Biochemist: The target is the glutaredoxin domain-containing protein from leotiomyceta, and the binder is a minibinder.
Target sequence: MFILRRLFQTAALPEAMAAAKTKAQQIIDENGVAVFSKSYCPYCNATKRLLDSVGAKYYVLELDQVSDGSEIQSALEEMTGQRTVPNVFINRKHIGGNSDVQARKDDLKDLLAEAGAI
Starting binder sequence: SRREERVERELYEKMDRFDGELNDLFRYFERWAREWARRNGDPFSAKEKEEYHQKAADYVDEKRRRRQ

Here is the predicted structure of the unmutated complex.
């Protein structure tokens, strides 16, 4: 009886957060460019268009289309201080949102080449 | 800040009245943001627009998930 209560109470939040952090970190580590995105977000689309314009390879996770998207978004906020999308990583480094990526236009190709994304 | 708190309160009040598709939310937000700038003499920066649009979208999306 007490063991069942403990399992239900202790497993839900910490385990889900730990799994979300692991998944986010794995995506960041495995991809030269990772874009955490929402499919309806015009700022996410602007970032994708910029990356496309320079021929970049990038991975996108659409947080609004996966069941653990809310947990991943919260994990990214804990890891980086940024809750918003797009949330962009190049060569495992946190770049930021669309305005941050756009501000890096002049050295973007160098960053992408270093990441093996072009 | 007091500005951020006031903006968020008025934003969520405005988003409570939105009944369109999430793809249409950007136009609704942009109208509100222009109205805010006019009323207060206080336009949002590009970064602020990103942040407040994300908050609006998250609010509307979460509200609809809870009702379904």
């Amino acid at each position: 009886m007490f063991i069942l209560r403990r399992l239900f109470q202790t497993a839900a939040l910490p385990e889900a957060m730990a799994a979300a952090k692991t998944k986010a970190q794995q995506i960041i580590d495995e991809n030269g460019v990772a874009v955490f995105s929402k499919s309806y977000c015009p700022y996410c689309n602007a970032t994708k268009r910029l990356l496309d314009s320079v021929g970049a390879k990038y991975y996108v996770l659409e947080l609004d289309q996966v069941s653990d998207g809310s947990e991943i978004q919260s994990a990214l906020e804990e890891m980086t201080g940024q809750r918003t999308v797009p949330n962009v990583f190049i060569n495992r480094k946190h770049i930021g949102g669309n305005s941050d990526v756009q501000a890096r236009k002049d050295d973007l190709k160098d960053l992408l080449a270093e990441a093996g994304a072009i | 800040s007091r500005r951020e708190e006031r903006v968020e309160r008025e934003l969520y009040e405005k988003m409570d009245r939105f009944d369109g598709e999430l793809n249409d939310l950007f136009r609704y937000f942009e109208r509100w943001a222009r109205e805010w700038a006019r009323r207060n003499g206080d336009p949002f920066s590009a970064k602020e627009k990103e942040e407040y649009h994300q908050k609006a979208a998250d609010y509307v999306d979460e509200k609809r998930r809870r009702r379904q």
Nothing here is measured: the structures are computed, and so is the effect of every edit, inferred from how a structure prediction model scores the interface. In the first trial, two acids on the binder's helix 3 change together, E50D and D58E. What happens?

Structural biologist: The predicted effect is strongly negative, so the starting design remains the best design so far. Before the edits, the binder's E50 packs on the target's Y43 and N98, and its side chain hydrogen-bonds to S99 and to the backbone of N98 and S99. D58 forms a salt bridge with the target's K38. Afterwards the model no longer places either residue with confidence. Both edits keep the negative charge and change only the side chain's length, by one carbon, so reach probably matters at one or both positions. The trial can't say which.

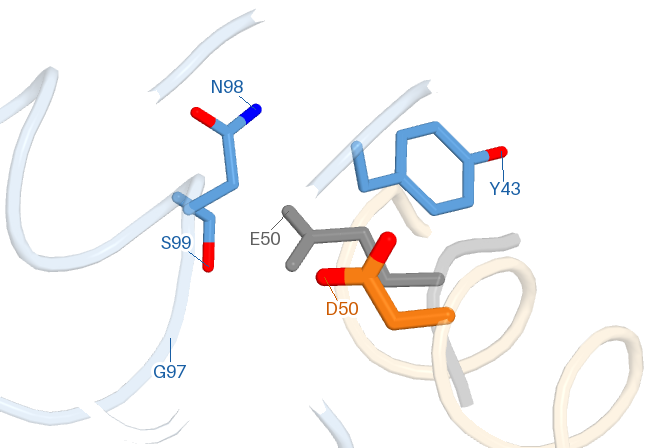
E50D in trial 1, with the target's Y43, G97, N98 and S99; the old side chain is gray, the new one orange and the target's residues blue. These views use one predicted model apiece and draw its polar contacts as dashes; some don't hold up in repeat predictions, and the text doesn't count them.

Biochemist: Next is L22M, on the binder's helix 2, where L22 packs on the target's Y40.

Structural biologist: Here the predicted effect is positive, and L22M is carried forward. M22 packs on Y40 just as L22 does. Both side chains are greasy and similar in size, and methionine is the more flexible, which may suit the tyrosine's surface. The listed contacts are the same before and after, though, so they don't explain the gain.

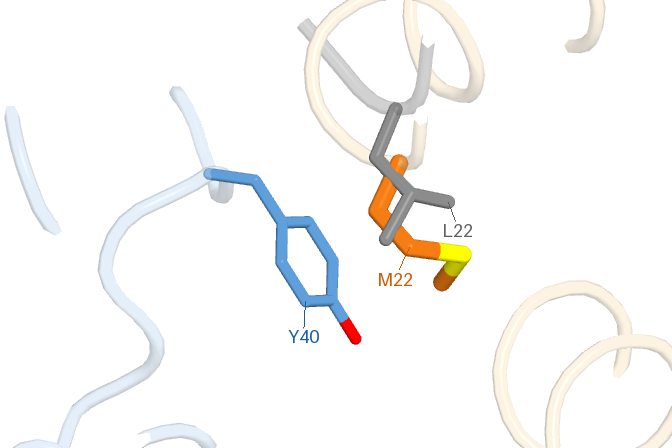
L22M in trial 2, with the target's Y40.

Biochemist: Now K49E, on helix 3. It swaps a positive charge for a negative one.

Structural biologist: The predicted effect is close to neutral, and the edit is not kept. K49 only grazes the target's Y43, and E49 does the same. Elsewhere, the binder's E51 now packs on the target's T84, with no clear benefit. With so little contact at position 49, its charge probably matters little to the interface.

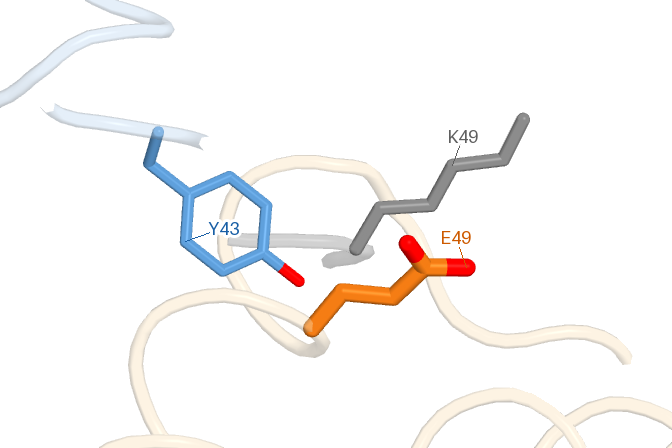
K49E in trial 3, with the target's Y43.

Biochemist: Back to helix 2, with F26L. F26 sits against the target's P42 and Y43.

Structural biologist: That one has a strongly negative predicted effect, and F26 stays. L26 still packs on P42 but loses Y43, and the whole binder shifts in the model. H53 picks up P42 and D58 gains a salt bridge with K38, while E50 loses its hydrogen bond to the backbone of S99, and Q54 loses its hydrogen bond to Q73 and its packing on R83. Leucine is greasy but has no aromatic ring, and the flat ring may be what this spot needs.

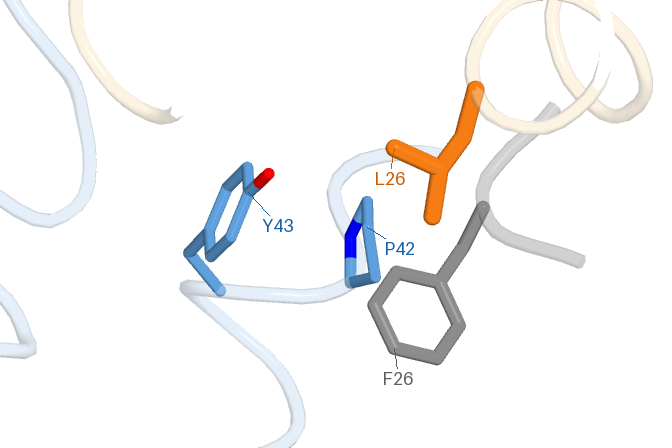
F26L in trial 4, with the target's P42 and Y43.

Biochemist: What about D58H, on helix 3? In the best design so far, D58 is modelled in a salt bridge with the target's R83.

Structural biologist: The predicted effect is strongly negative, and D58 stays. The model has no reliable placement for H58. Histidine can't supply a negative charge, and the target's K38 and R83 are both positive here, so losing the acid is the likely problem.

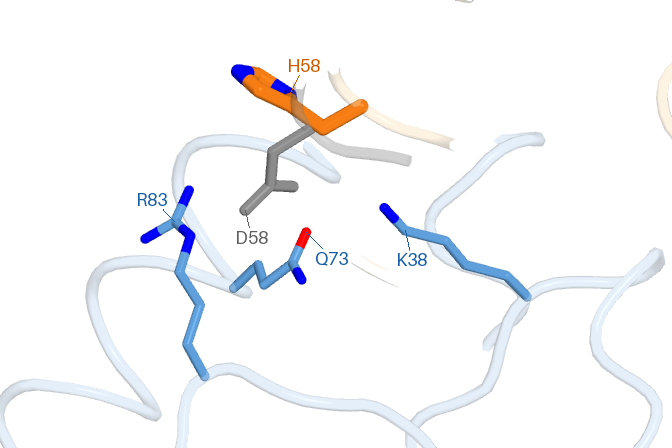
D58H in trial 5, with the target's K38, Q73 and R83.

Biochemist: The same position changes again, this time with a neighbor: E51F and D58I together.

Structural biologist: Again the predicted effect is strongly negative, and neither edit is kept. Beforehand E51 touches the target's T84 only lightly, while D58 holds its salt bridge with R83. Afterwards neither new side chain is placed with confidence. Isoleucine, like histidine, offers no negative charge to R83, which fits the result of D58H alone. E51F may add to the damage, and this trial can't separate the two.

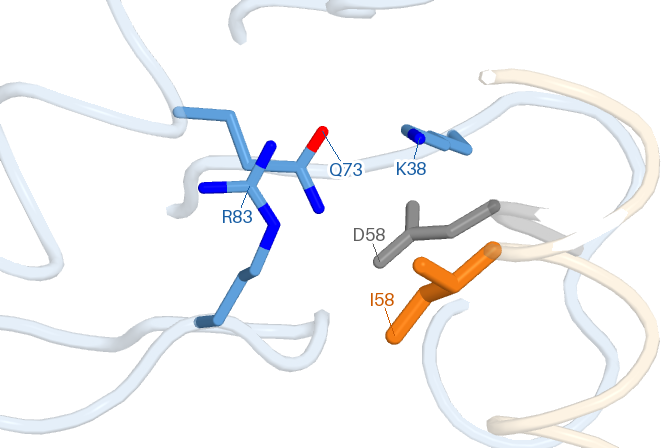
D58I in trial 6, with the target's K38, Q73 and R83.

Biochemist: Then Q54W, also on helix 3. Q54 hydrogen-bonds to the target's Q73 and to the backbone of V85, and it packs on R83 and T84.

Structural biologist: The predicted effect is strongly negative, so Q54 stays for now. With W54 the model loses its confident placement, and none of those contacts can be relied on. Tryptophan is much larger than glutamine and lacks its amide, so it is probably a poor fit for a spot that combines packing with hydrogen bonding.

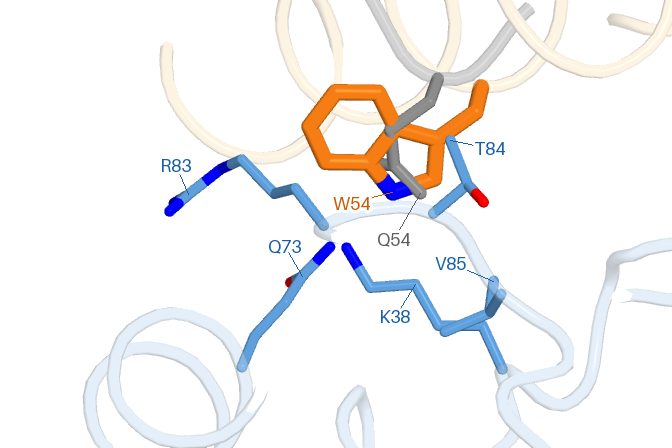
Q54W in trial 7, with the target's K38, Q73, R83, T84 and V85.

Biochemist: Two more edits on helix 3 come as a pair: K49L and D61E. K49 grazes the target's Y43, and D61 lies lightly against K38 and Y40.

Structural biologist: The predicted effect is positive, and both edits are carried forward. L49 still only grazes Y43. E61, however, now forms a salt bridge with K38 and a hydrogen bond with Y40. Glutamate carries the same charge as aspartate on a longer side chain, which may help it reach the lysine. The new contacts point to D61E, but the edits were never tried apart, so K49L may share in the gain.

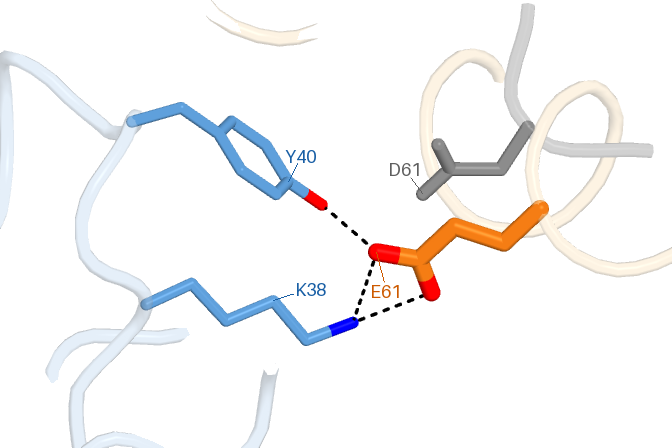
D61E in trial 8, with the target's K38 and Y40.

Biochemist: Position 54 comes up again, with Q54N. That keeps the amide but shortens the side chain.

Structural biologist: The predicted effect is strongly positive, and N54 joins the best design so far. N54 still packs on T84 and hydrogen-bonds to the backbone of V85, but gives up the contacts with Q73 and R83. Nearby, the binder's D58 gains a hydrogen bond to Q73 and E61 now packs on K38, while E50 stops packing on S99. The smaller amide may simply fit better here, leaving Q73 to D58.

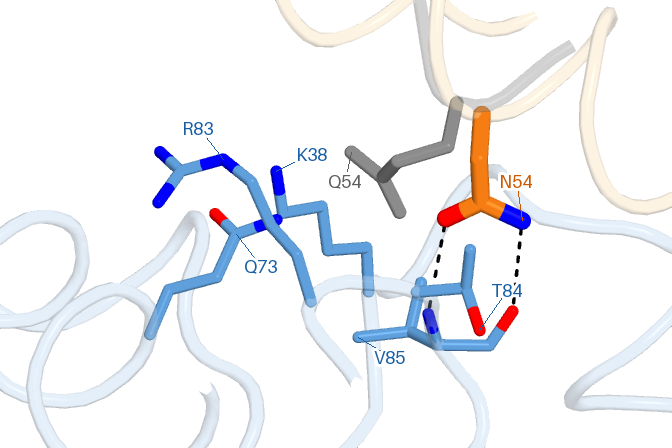
Q54N in trial 9, with the target's K38, Q73, R83, T84 and V85.

Biochemist: Further along helix 3 is K47Y. K47 lies lightly against the target's S99 and D100.

Structural biologist: The predicted effect is roughly neutral, and K47 stays. Y47 makes the fuller contact, packing on S99 and hydrogen-bonding to D100. But it also gives up a positive charge beside an acid, and the two changes may cancel out.

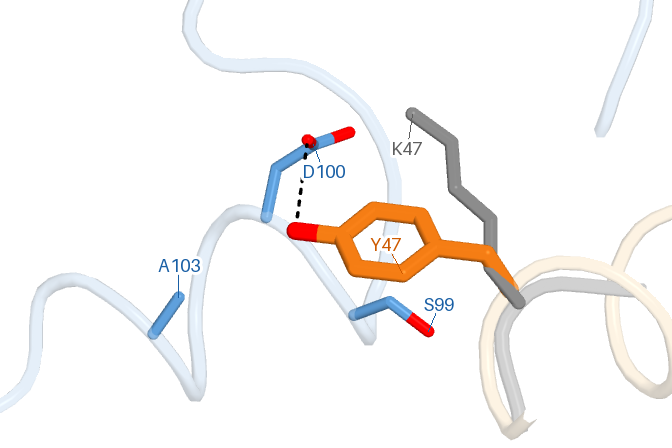
K47Y in trial 10, with the target's S99, D100 and A103.

Biochemist: F26 changes once more, now to histidine: F26H.

Structural biologist: The predicted effect is about neutral, and F26 is retained. H26 keeps its packing on P42 but not on Y43, and the binder's H53 no longer packs on C41. Leucine at this position also lost Y43 and fared far worse, so that contact alone doesn't decide the outcome. Histidine is still aromatic, which may be why it is tolerated.

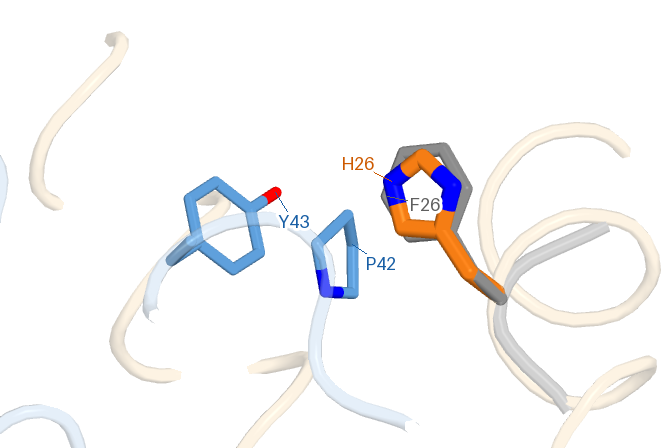
F26H in trial 11, with the target's P42 and Y43.

Biochemist: K55L is next, on helix 3, where K55 has no steady contact with the target.

Structural biologist: There is no real predicted effect, and K55 stays. L55 makes no steady contact either. With nothing of the target to press against, a greasy side chain has little to offer.

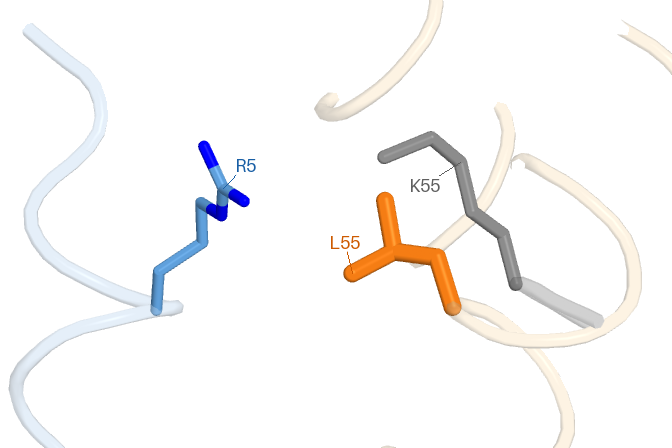
K55L in trial 12, with the target's R5.

Biochemist: And H53F? H53 packs on the target's C41 and Y43.

Structural biologist: The predicted effect is near neutral, so H53 stays. F53 touches more of the target, packing on Y40 and P42 as well as C41 and Y43. The added contact brings no clear predicted gain, and the contacts don't show why. Both side chains are aromatic, so the position may accept either.

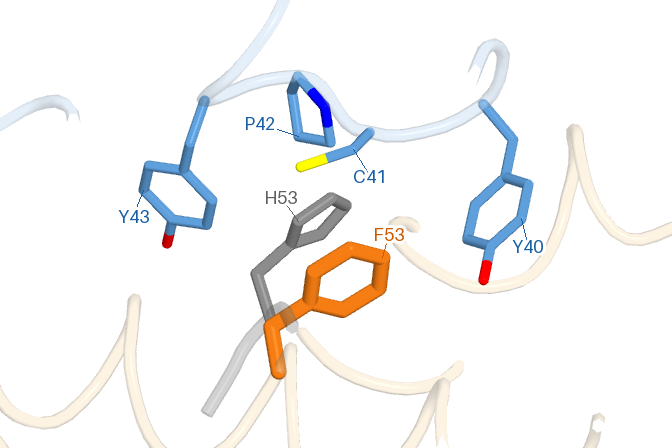
H53F in trial 13, with the target's Y40, C41, P42 and Y43.

Biochemist: The next trial combines H53F with K55L.

Structural biologist: Together they are also about neutral in predicted effect, and neither is carried forward. F53 again packs on Y40, C41, P42 and Y43. The binder shifts in the model, and L55 now packs on the target's L4, one greasy side chain against another. Even so, the new contact brings no clear advantage.

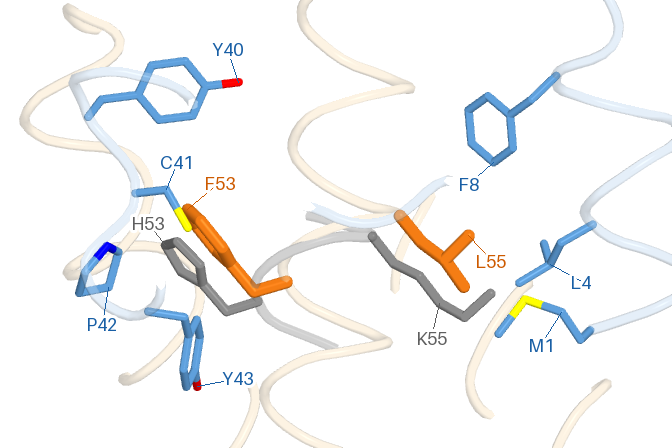
H53F and K55L in trial 14, with the target's M1, L4, F8, Y40, C41, P42 and Y43.

Biochemist: Y12A is on helix 1, and Y12 has no steady contact with the target.

Structural biologist: The predicted effect is essentially neutral, and Y12 stays. A12 has no steady contact either. Cutting a large aromatic side chain down to a methyl group changes little here, probably because the residue lies away from the interface.

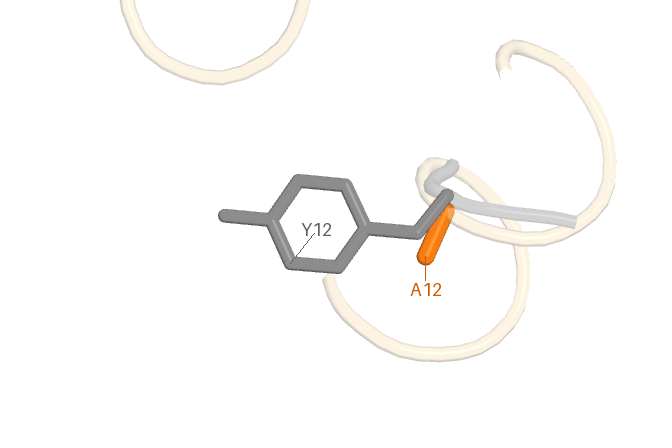
Y12A in trial 15; no target residue is close enough to be drawn.

Biochemist: Another pair follows, F26H with K55L.

Structural biologist: The predicted effect is again close to neutral, and the best design so far is unchanged. This time H26 packs on both P42 and Y43, as F26 does. L55 just grazes the target's R5, the binder shifts, and H53 loses C41. The result agrees with F26H alone: an aromatic histidine seems tolerable at position 26, but no better than phenylalanine.

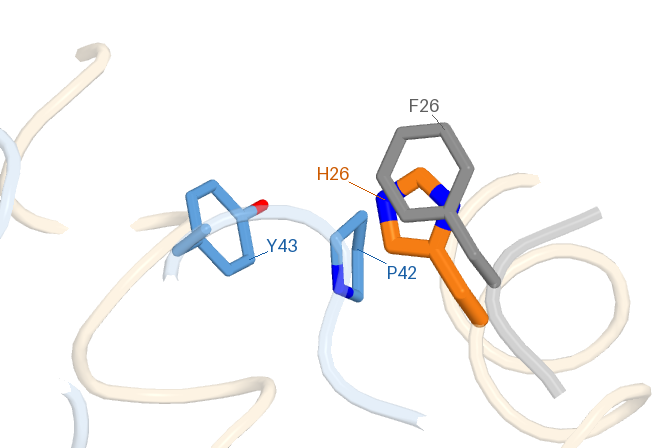
F26H in trial 16, with the target's P42 and Y43.

Biochemist: Now a small polar swap on helix 2, N23S. N23 sits at the margin of the target's Y40.

Structural biologist: It is about neutral in predicted effect, and N23 stays. S23 touches Y40 as lightly as N23 does. Both side chains are small and polar, and with so little contact at stake, the swap probably has little to act on.

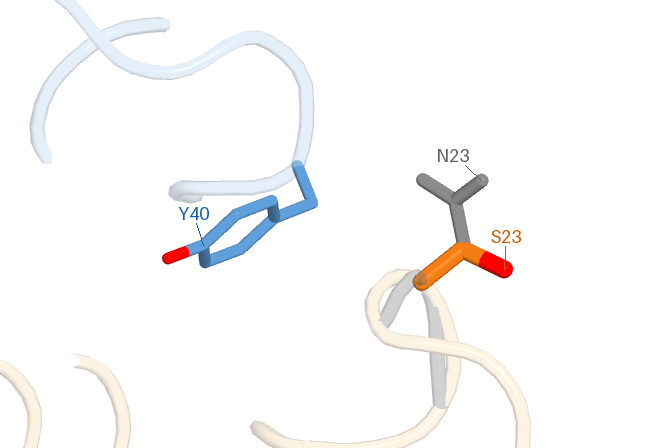
N23S in trial 17, with the target's Y40.

Biochemist: The next trial changes N23 to tryptophan and also alters position 54: N23W and N54S.

Structural biologist: The predicted effect is negative, plainly though not drastically, and neither edit is kept. W23 still only grazes Y40, for all its size. S54 packs on T84 but loses the hydrogen bond to the backbone of V85. E50 packs on S99 again but loses its hydrogen bond to the backbone of N98. Serine has no amide, so the lost bond at position 54 may be part of the cost, but N23W came with it and can't be ruled out.

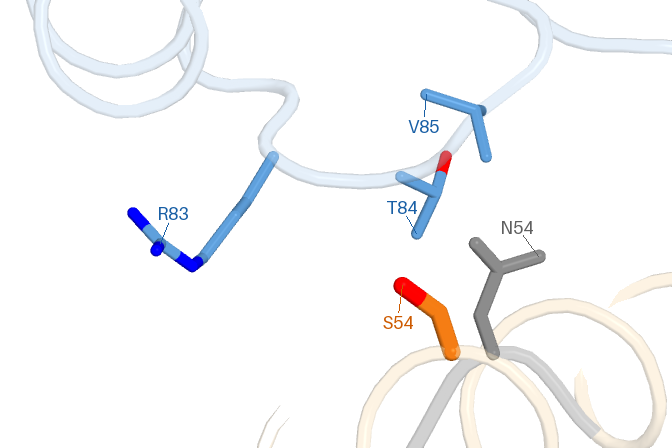
N54S in trial 18, with the target's R83, T84 and V85.

Biochemist: So which design comes out on top?

Structural biologist: The one that carries L22M, K49L, Q54N and D61E. Its predicted improvement over the starting design is large, and its interface is modelled with confidence.
Final binder sequence: SRREERVERELYEKMDRFDGEMNDLFRYFERWAREWARRNGDPFSAKELEEYHNKAADYVEEKRRRRQ

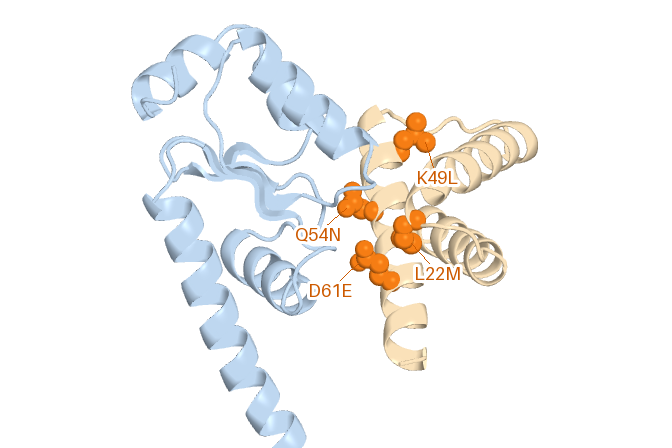
The whole final complex, with the target in pale blue, the binder in pale orange, and the side chains that differ from the start as orange spheres.

Biochemist: What does this target want from a binder, then?

Structural biologist: The predictions favor two helices that share the work. On helix 2, position 26 wants an aromatic ring against P42 and Y43: phenylalanine serves well, histidine is tolerated, and leucine does badly. Position 22 wants a flexible, greasy side chain on Y40, with methionine favored over leucine.

On helix 3, the clearest need is a negative charge at position 58, facing K38 and R83. Histidine there is strongly disfavored, and isoleucine fails too, though alongside E51F. Position 54 favors a compact amide that packs on T84 and bonds to the backbone of V85. Asparagine beats glutamine, tryptophan does badly, and serine looks weaker, though it was tried only with N23W. Position 61 seems to want an acid long enough to reach K38 and Y40, with the caveat that D61E came with K49L. E50 has a rich set of contacts with Y43, N98 and S99, so keeping it is sensible, but shortening it was tested only together with D58E. Position 53 accepts histidine or phenylalanine.

Biochemist: And what should a designer avoid?

Structural biologist: The predictions warn against removing the acid at 58, putting bulk at 54, or giving up the ring at 26. They also caution against counting contacts: H53F and K47Y both touch more of the target without a clear predicted gain. Single edits at 12, 23, 47 and 55 change little, so those positions offer freedom more than improvement. Whether any of these designs really binds is still unknown.